Mutational analysis of a minibinder against an ESAT-6-like protein

The target was an ESAT-6-like protein from Bacillota.

Target sequence: MAGSKFSVETNALKKSSQFIKDKTSNYEAQVKNLYAEIANLRAEWQGQSSDTFNNKIEGYRNDFQELSKVLQTYSDFLKTTAERYEKTENAIKDSANSLNVGK

Starting binder sequence: DSIKAEKKAPAKKLKKKLKKIVKRRKEKSDDDDDEEIVKVFTKMLEKFEEIEENDLDGLEEVVEKFLDELIKALLKILKKLKKKKS

Computed backbone of the complex, before any changes:
């Protein structure tokens, strides 16, 4: 028989939190590496880069970083929610035991 | 169910932030590189809108795909930059 509904939902939340955290962290590393490569190319361009191009590429960087922060925050919410549901599940079990004792 | 309600609130915040990014990119878009980035963010928002309120597997799939597509879009821009240099 499957576990309680709370136990199944709690495990799913923890799994999704970790998955999103891991994928987002890998994405952050890839963005960082690509922007390092862009910086090397700009240095080799011998000062011919335009302000328009530089503003564009740094604008993308800011958007990528904002997305990363949002996803990390979402992962944290999923983790915190799972922890809170575990506490609620324990409280329900304690209440059920109290009803049996009080007979 | 309180678990479903808790999952919906963070999803709304993610959607709101994505809408802000899409709006900002569209306002600044003036070339093919900008359009590529806007397309990826727009597609992610559209896919996220299709996800049911408690579909964690669907959310995981959209996040994984979208982050990959953003990296591919940036790589495409970088490849164009290397060609212009030569």
């Amino acid at each position: 028989m499957a576990g309680s509904k709370f136990s199944v939902e709690t495990n799913a939340l923890k799994k999704s939190s970790q998955f999103i955290k891991d994928k987002t962290s890998n994405y952050e590393a890839q963005v960082k590496n690509l922007y390092a490569e862009i910086a090397n190319l700009r240095a080799e361009w011998q000062g011919q880069s335009s302000d328009t191009f530089n503003n564009k590429i740094e604008g993308y960087r800011n958007d990528f970083q904002e997305l990363s922060k949002v996803l990390q925050t979402y992962s944290d919410f999923l983790k915190t929610t799972a922890e809170r549901y575990e506490k609620t599940e324990n409280a329900i079990k304690d209440s059920a035991n109290s009803l049996n004792v009080g007979k | 169910d309180s678990i479903k309600a808790e999952k919906k609130a963070p999803a709304k915040k993610l959607k709101k932030k994505l809408k802000k990014i899409v709006k900002r990119r569209k306002e600044k878009s003036d070339d093919d590189d900008d359009e590529e980035i806007v397309k990826v963010f727009t597609k992610m928002l559209e896919k996220f809108e299709e996800i049911e309120e408690n579909d964690l597997d669907g959310l995981e799939e959209v996040v994984e795909k979208f982050l990959d597509e953003l990296i591919k879009a940036l790589l495409k821009i970088l490849k164009k930059l290397k060609k212009k240099k030569s």

All structures and effects described here came from computational prediction, and none was measured in an assay.

The first variant of the binder was L56A/K82R. Leu56 had packed against target Ala12, Leu13, Ser16 and Leu78, while Lys82 paired with target Glu37 and lay on Leu41. The variant was predicted to bind far more weakly than the starting design, which remained the incumbent. Arg82 kept both contacts, but Ala56 only grazed Ser16, suggesting that lost hydrophobic packing was the main cost.

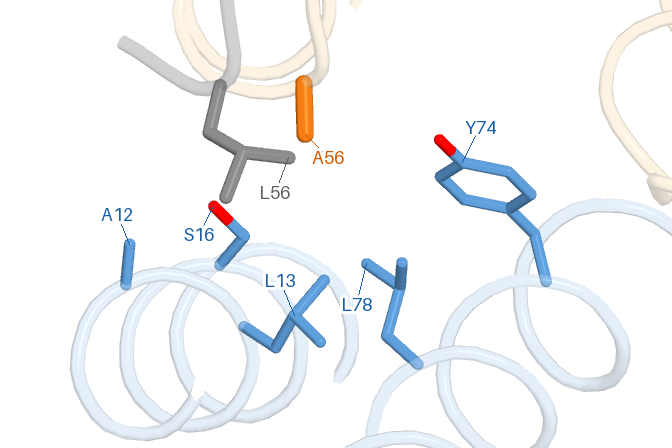
L56A beside target Ala12, Leu13, Ser16 and Leu78, with the old side chain gray, the new one orange and target residues blue. Dashes in these pictures mark polar contacts in a single prediction; only those that persist from model to model count as bonds in the text.

In S2P/I21L, binder Ser2 had brushed target Tyr85, and Ile21 had rested on target Asp63 and Glu66. Predicted binding was essentially unchanged, and the incumbent stayed. Pro2 was equally peripheral, and Leu21 lay on target Glu66 and Leu67, apparently an even exchange between side chains of equal size.

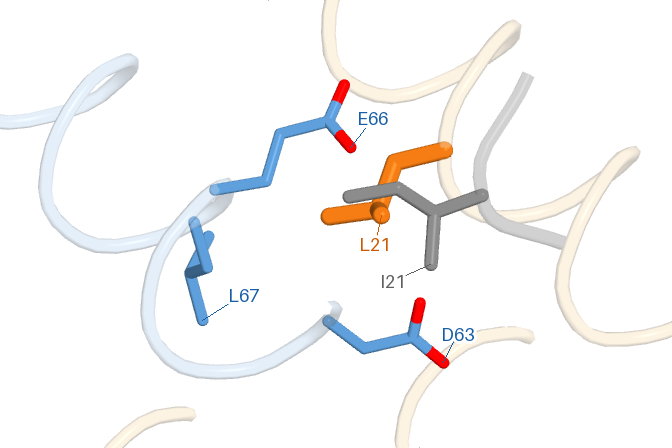
I21L with target Asp63, Glu66 and Leu67.

L59F/L67I altered binder Leu59, which touched target Ile20 and Tyr74, and binder Leu67, which touched target Lys23, Tyr27, Leu67 and Leu71. A much weaker binder was expected, and the pair was dropped. Phe59 kept its partners, whereas Ile67 lost both target leucines. Branching nearer the backbone may have shortened its reach, although the bulk of Phe59 could also have contributed.

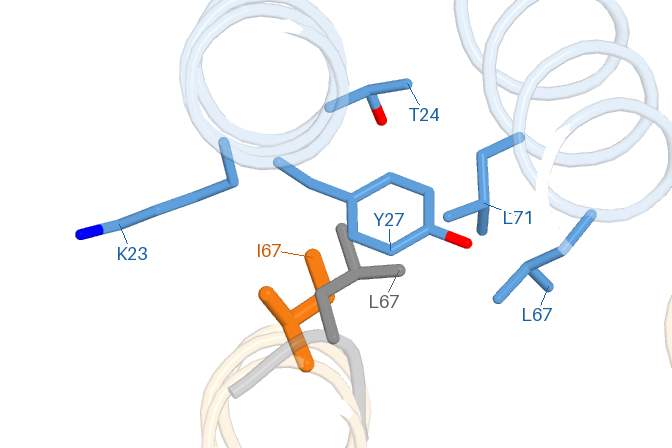
L67I with target Lys23, Tyr27, Leu67 and Leu71.

E6Y/L74N replaced binder Glu6, which paired with target Arg84 and lay on Tyr85, and Leu74, which sat among target Leu34, Tyr35 and Phe64. This variant was predicted to bind much more weakly and was discarded. Tyr6 touched target Thr81 and Tyr85 without the salt bridge, and Asn74 lost Tyr35. Either the missing charge pair or a polar amide in a hydrophobic patch could have been responsible.

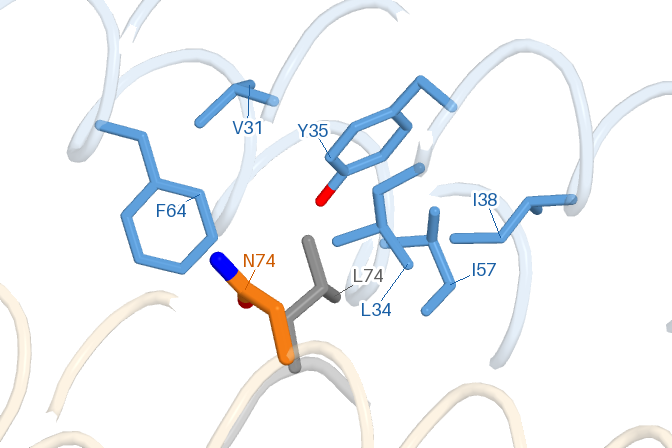
L74N with target Leu34, Tyr35, Phe64 and their neighbors.

R24A/L56M changed binder Arg24, salt-bridged to target Asp63 and Glu66, along with Leu56 in its site around target Leu13. The prediction was for far weaker binding, so the incumbent stood. Ala24 made no stable contact, and Met56 kept target Ser16 and Leu78 but lost Ala12 and Leu13. Like alanine, methionine may have filled this site less well than leucine, though the lost salt bridges confounded the comparison.

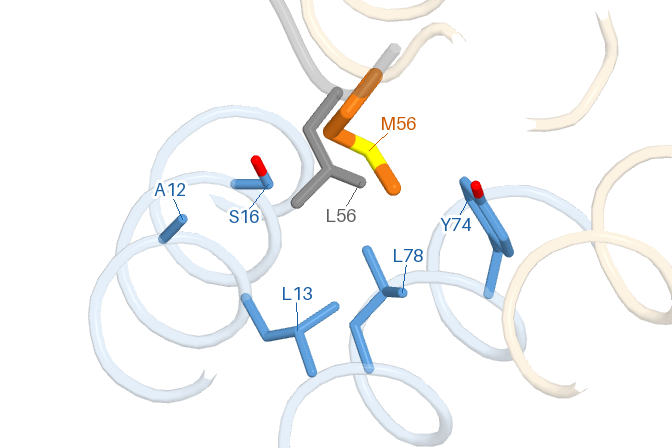
L56M with target Ala12, Leu13, Ser16 and Leu78.

D31Q/L67F involved binder Asp31, a loop residue paired with target Lys56, and again binder Leu67, between target Lys23, Tyr27, Leu67 and Leu71. It was expected to be a far weaker binder and was not retained. Gln31 barely reached Lys56, and the bridge from binder Asp33 to that lysine also disappeared. Phe67 gained target Thr24 but, like isoleucine, lost target Leu67. Poorer shape matching and lost charge pairing were both plausible causes.

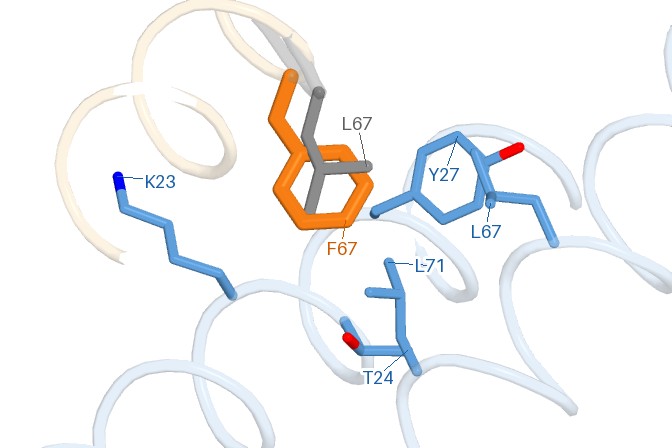
L67F with target Lys23, Thr24, Tyr27, Leu67 and Leu71.

L59I/F66Y returned to binder Leu59, on target Ile20 and Tyr74, and changed Phe66, which had no persistent target contact. The variant was predicted to bind more tightly and became the incumbent. Ile59 touched only Tyr74, and Tyr66 remained off the interface. The contacts did not explain the gain, and neither mutation was tested alone.

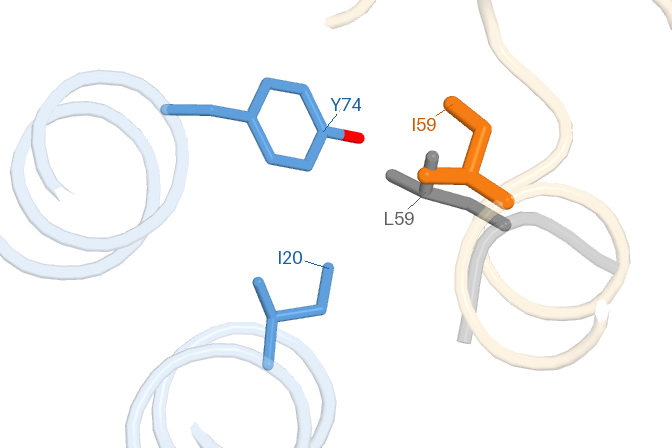
L59I with target Ile20 and Tyr74.

On this new background, L75S/I77M replaced binder Leu75, which lay on target Leu34, and Ile77, which lay on target Tyr60. Binding was predicted to be about the same, and neither mutation was kept. Ser75 nearly lost Leu34, while Met77 reached target Ile57 as well as Tyr60. The effects may have been small or offsetting.

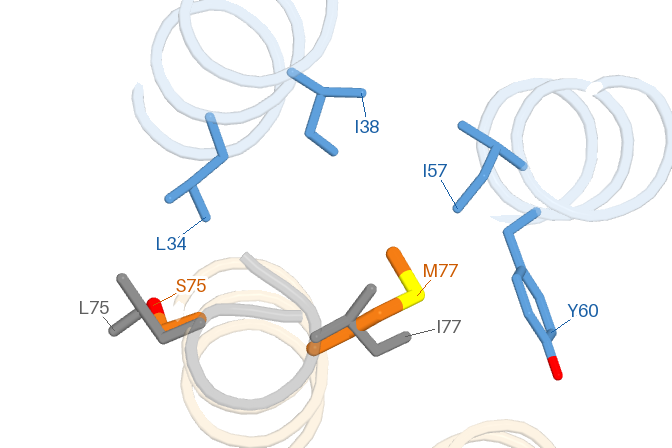
L75S and I77M with target Leu34, Ile38, Ile57 and Tyr60.

P10A/D30E changed binder Pro10, in the first helix against target Tyr74 and Phe77, and Asp30, a loop residue without a stable target partner. A stronger binder was expected, and both mutations joined L59I/F66Y in the incumbent. Ala10 kept both aromatic contacts, and Glu30 made none. Binder Leu14 gained target Tyr74, and binder Phe41 gained target Leu67. Removing a proline, which cannot donate a backbone hydrogen bond, may have helped the helix settle, but this was not isolated.

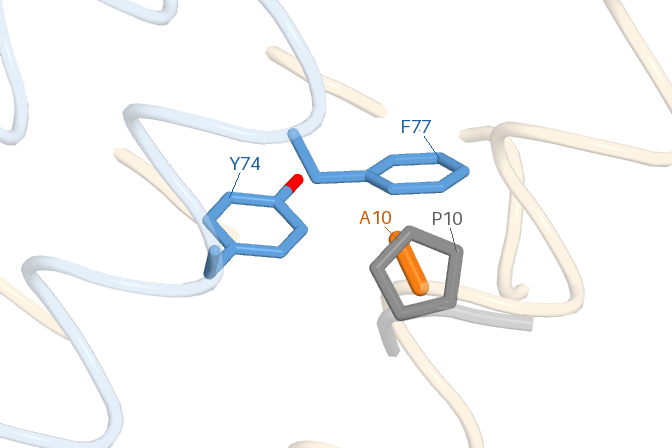
P10A with target Tyr74 and Phe77.

I3F/K85F placed aromatic rings at binder Ile3, which touched target Phe6, Glu9 and Tyr85, and Lys85, which skimmed target Gln48. No appreciable change in binding was predicted, and the incumbent was retained. Phe3 added target Thr10 and Leu13, and Phe85 lay on target Trp45, Gln48 and Ser49. Extra packing at the binder's ends apparently mattered little.

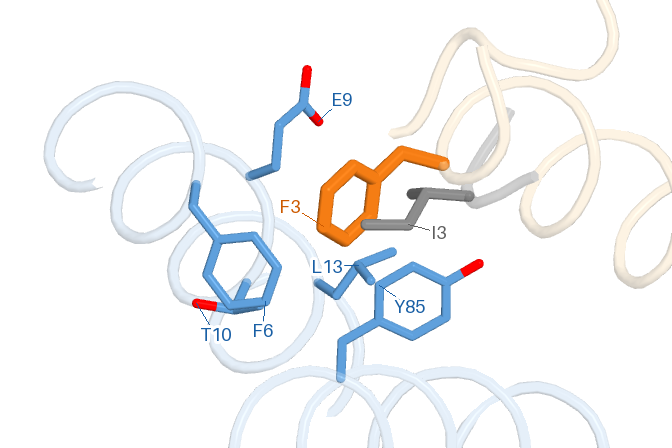
I3F with target Phe6, Glu9, Thr10, Leu13 and Tyr85.

In K28A/L78I, binder Lys28 had no lasting target contact, and Leu78 had rested on target Leu34 and Ile38. The variant was expected to bind about as well as the incumbent and was set aside. Ala28 stayed clear of the target, while Ile78 kept both partners and added target Glu37, so the hydrophobic packing seemed preserved.

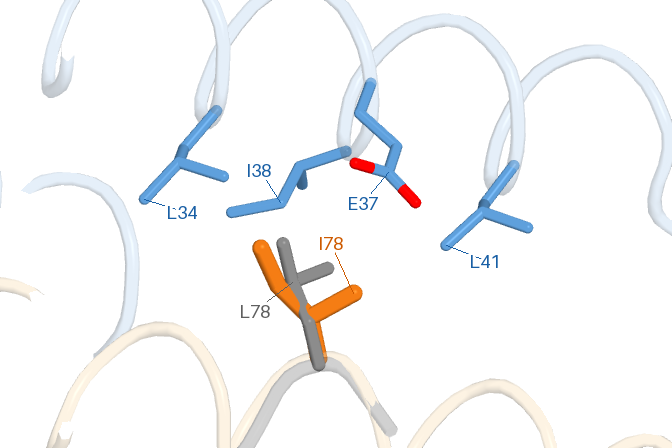
L78I with target Leu34, Glu37, Ile38 and Leu41.

I3M/E60A combined another change at binder Ile3, beside target Phe6, Glu9 and Tyr85, with one at Glu60, which hydrogen-bonded to target Ser16 and touched Phe19 and Ile20. Predicted binding held level, leaving the incumbent in place. Met3 traded Phe6 for target Leu13 and made a backbone hydrogen bond with Tyr85. Ala60 kept Phe19 and Ile20, suggesting that the bond to Ser16 was dispensable or compensated.

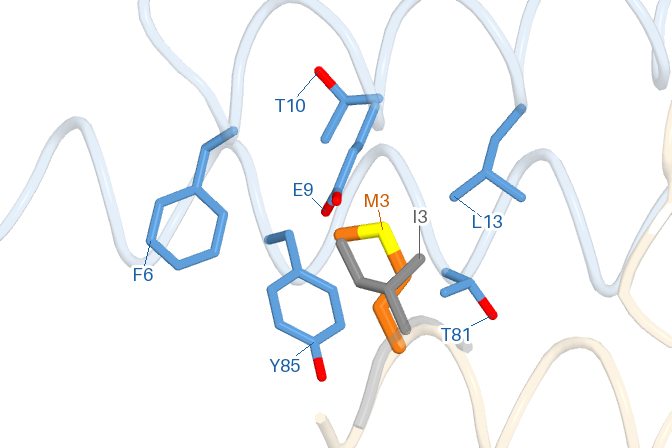
I3M with target Phe6, Glu9, Leu13 and Tyr85.

A10F/I71Y enlarged binder Ala10, on target Tyr74 and Phe77, and Ile71, on target Tyr27, Gln30, Val31 and Leu34. This pair was predicted to bind more weakly and was rejected. Phe10 added target Leu78 and Thr81, but binder Leu56 lost target Ala12 and Leu78, and Tyr71 lost Tyr27 and Val31. The rings may have been too large for these closely packed sites.

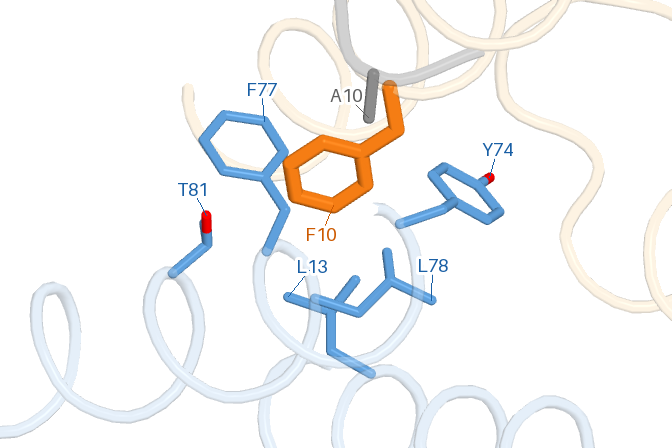
A10F with target Tyr74, Phe77, Leu78 and Thr81.

S2P/L81M altered binder Ser2, by then hydrogen-bonded to target Tyr85, and Leu81, which lay on target Trp45 and Phe53. The expected binding was comparable, and the incumbent was kept. Pro2 lost the hydrogen bond but still touched Tyr85. Met81 added target Ile38 and Leu41 while binder Leu78 lost Ile38, so packing may simply have been redistributed.

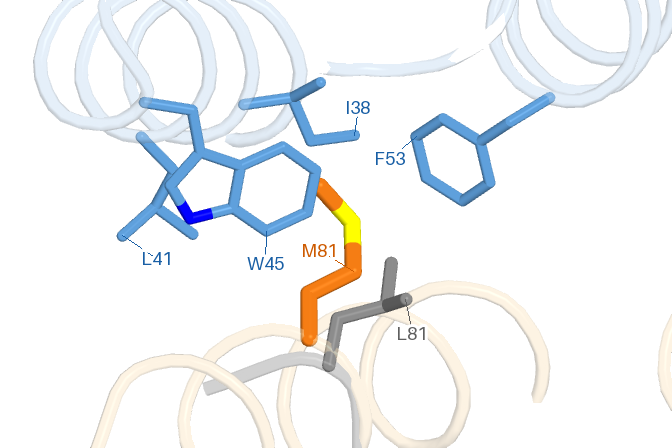
L81M with target Ile38, Leu41, Trp45 and Phe53.

I21L/V63I changed binder Ile21, now against target Asp63, Glu66 and Leu67, and Val63, against target Ile20 and Leu71. The variant was predicted to bind neither more tightly nor more weakly and was not adopted. Both new residues kept the same partners, consistent with room for modest aliphatic changes.

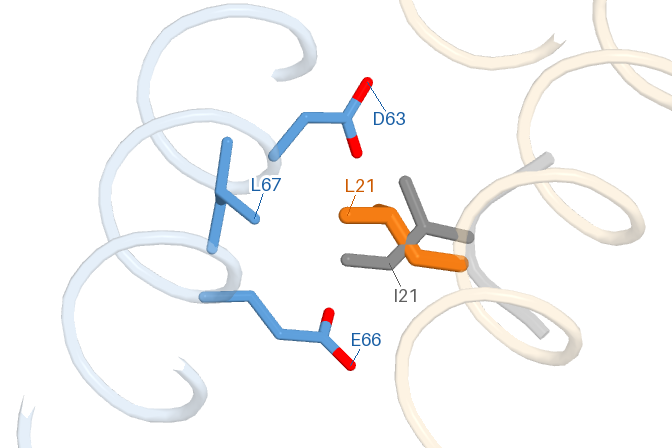
I21L with target Asp63, Glu66 and Leu67.

I21L/S86Q paired the same mutation of binder Ile21 with one at terminal Ser86, which had no regular target contact. Again, predicted binding scarcely moved and the incumbent stayed. Leu21 preserved the contacts of isoleucine, and Gln86 found no partner, probably explaining the indifference.

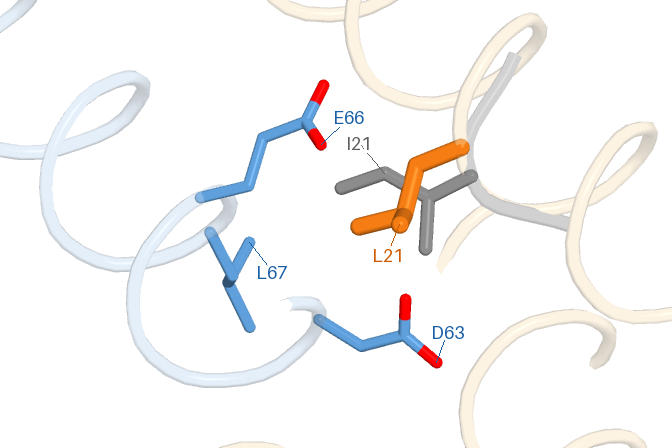
I21L beside target Asp63, Glu66 and Leu67.

I21L/R24K changed binder Ile21 together with Arg24, both of which met target Asp63 and Glu66. A binder of similar strength was expected, and the incumbent was not replaced. Leu21 kept its partners, but Lys24 formed neither salt bridge. These bridges therefore seemed dispensable, pointing to Met56 as the likelier cost in R24A/L56M, although lysine retained a positive charge that alanine lacked.

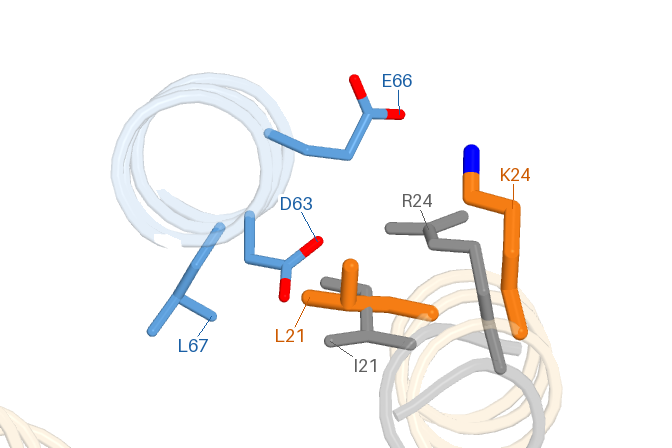
I21L and R24K with target Asp63, Glu66 and Leu67.

The best design overall carried P10A/D30E/L59I/F66Y. It had a confidently modelled interface and was predicted to bind more tightly than the starting design.

Final binder sequence: DSIKAEKKAAAKKLKKKLKKIVKRRKEKSEDDDDEEIVKVFTKMLEKFEEIEENDLDGIEEVVEKYLDELIKALLKILKKLKKKKS

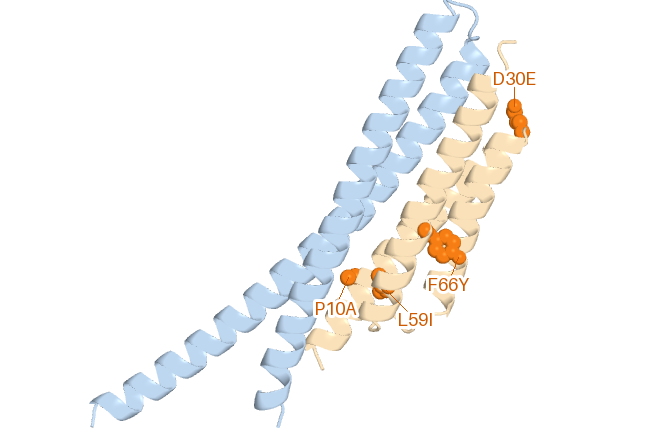
The final complex, with the target pale blue, the binder pale orange and side chains that differ from the start as orange spheres.

Taken together, the predictions favored well-fitted aliphatic side chains along the binder's third helix: leucine at 56 against target Ala12, Leu13 and Leu78, leucine at 67 against target Tyr27, Leu67 and Leu71, isoleucine at 71 against target Tyr27, Val31 and Leu34, and leucine at 74 against target Leu34, Tyr35 and Phe64. They also favored Ala10 and Ile59 beside target Tyr74, accompanied by Glu30 and Tyr66, and retention of binder Glu6 and Asp31 opposite target Arg84 and Lys56. Because mutations came in pairs, each preference remained an inference.

The predictions disfavored variants that shrank or reshaped Leu56 or Leu67, made position 74 polar, or put aromatic rings at 10, 59, 67 or 71. The binder's ends and positions 21, 60, 63, 75, 77, 78 and 81 tolerated the mutations tried, but added contacts there brought no predicted gain in affinity.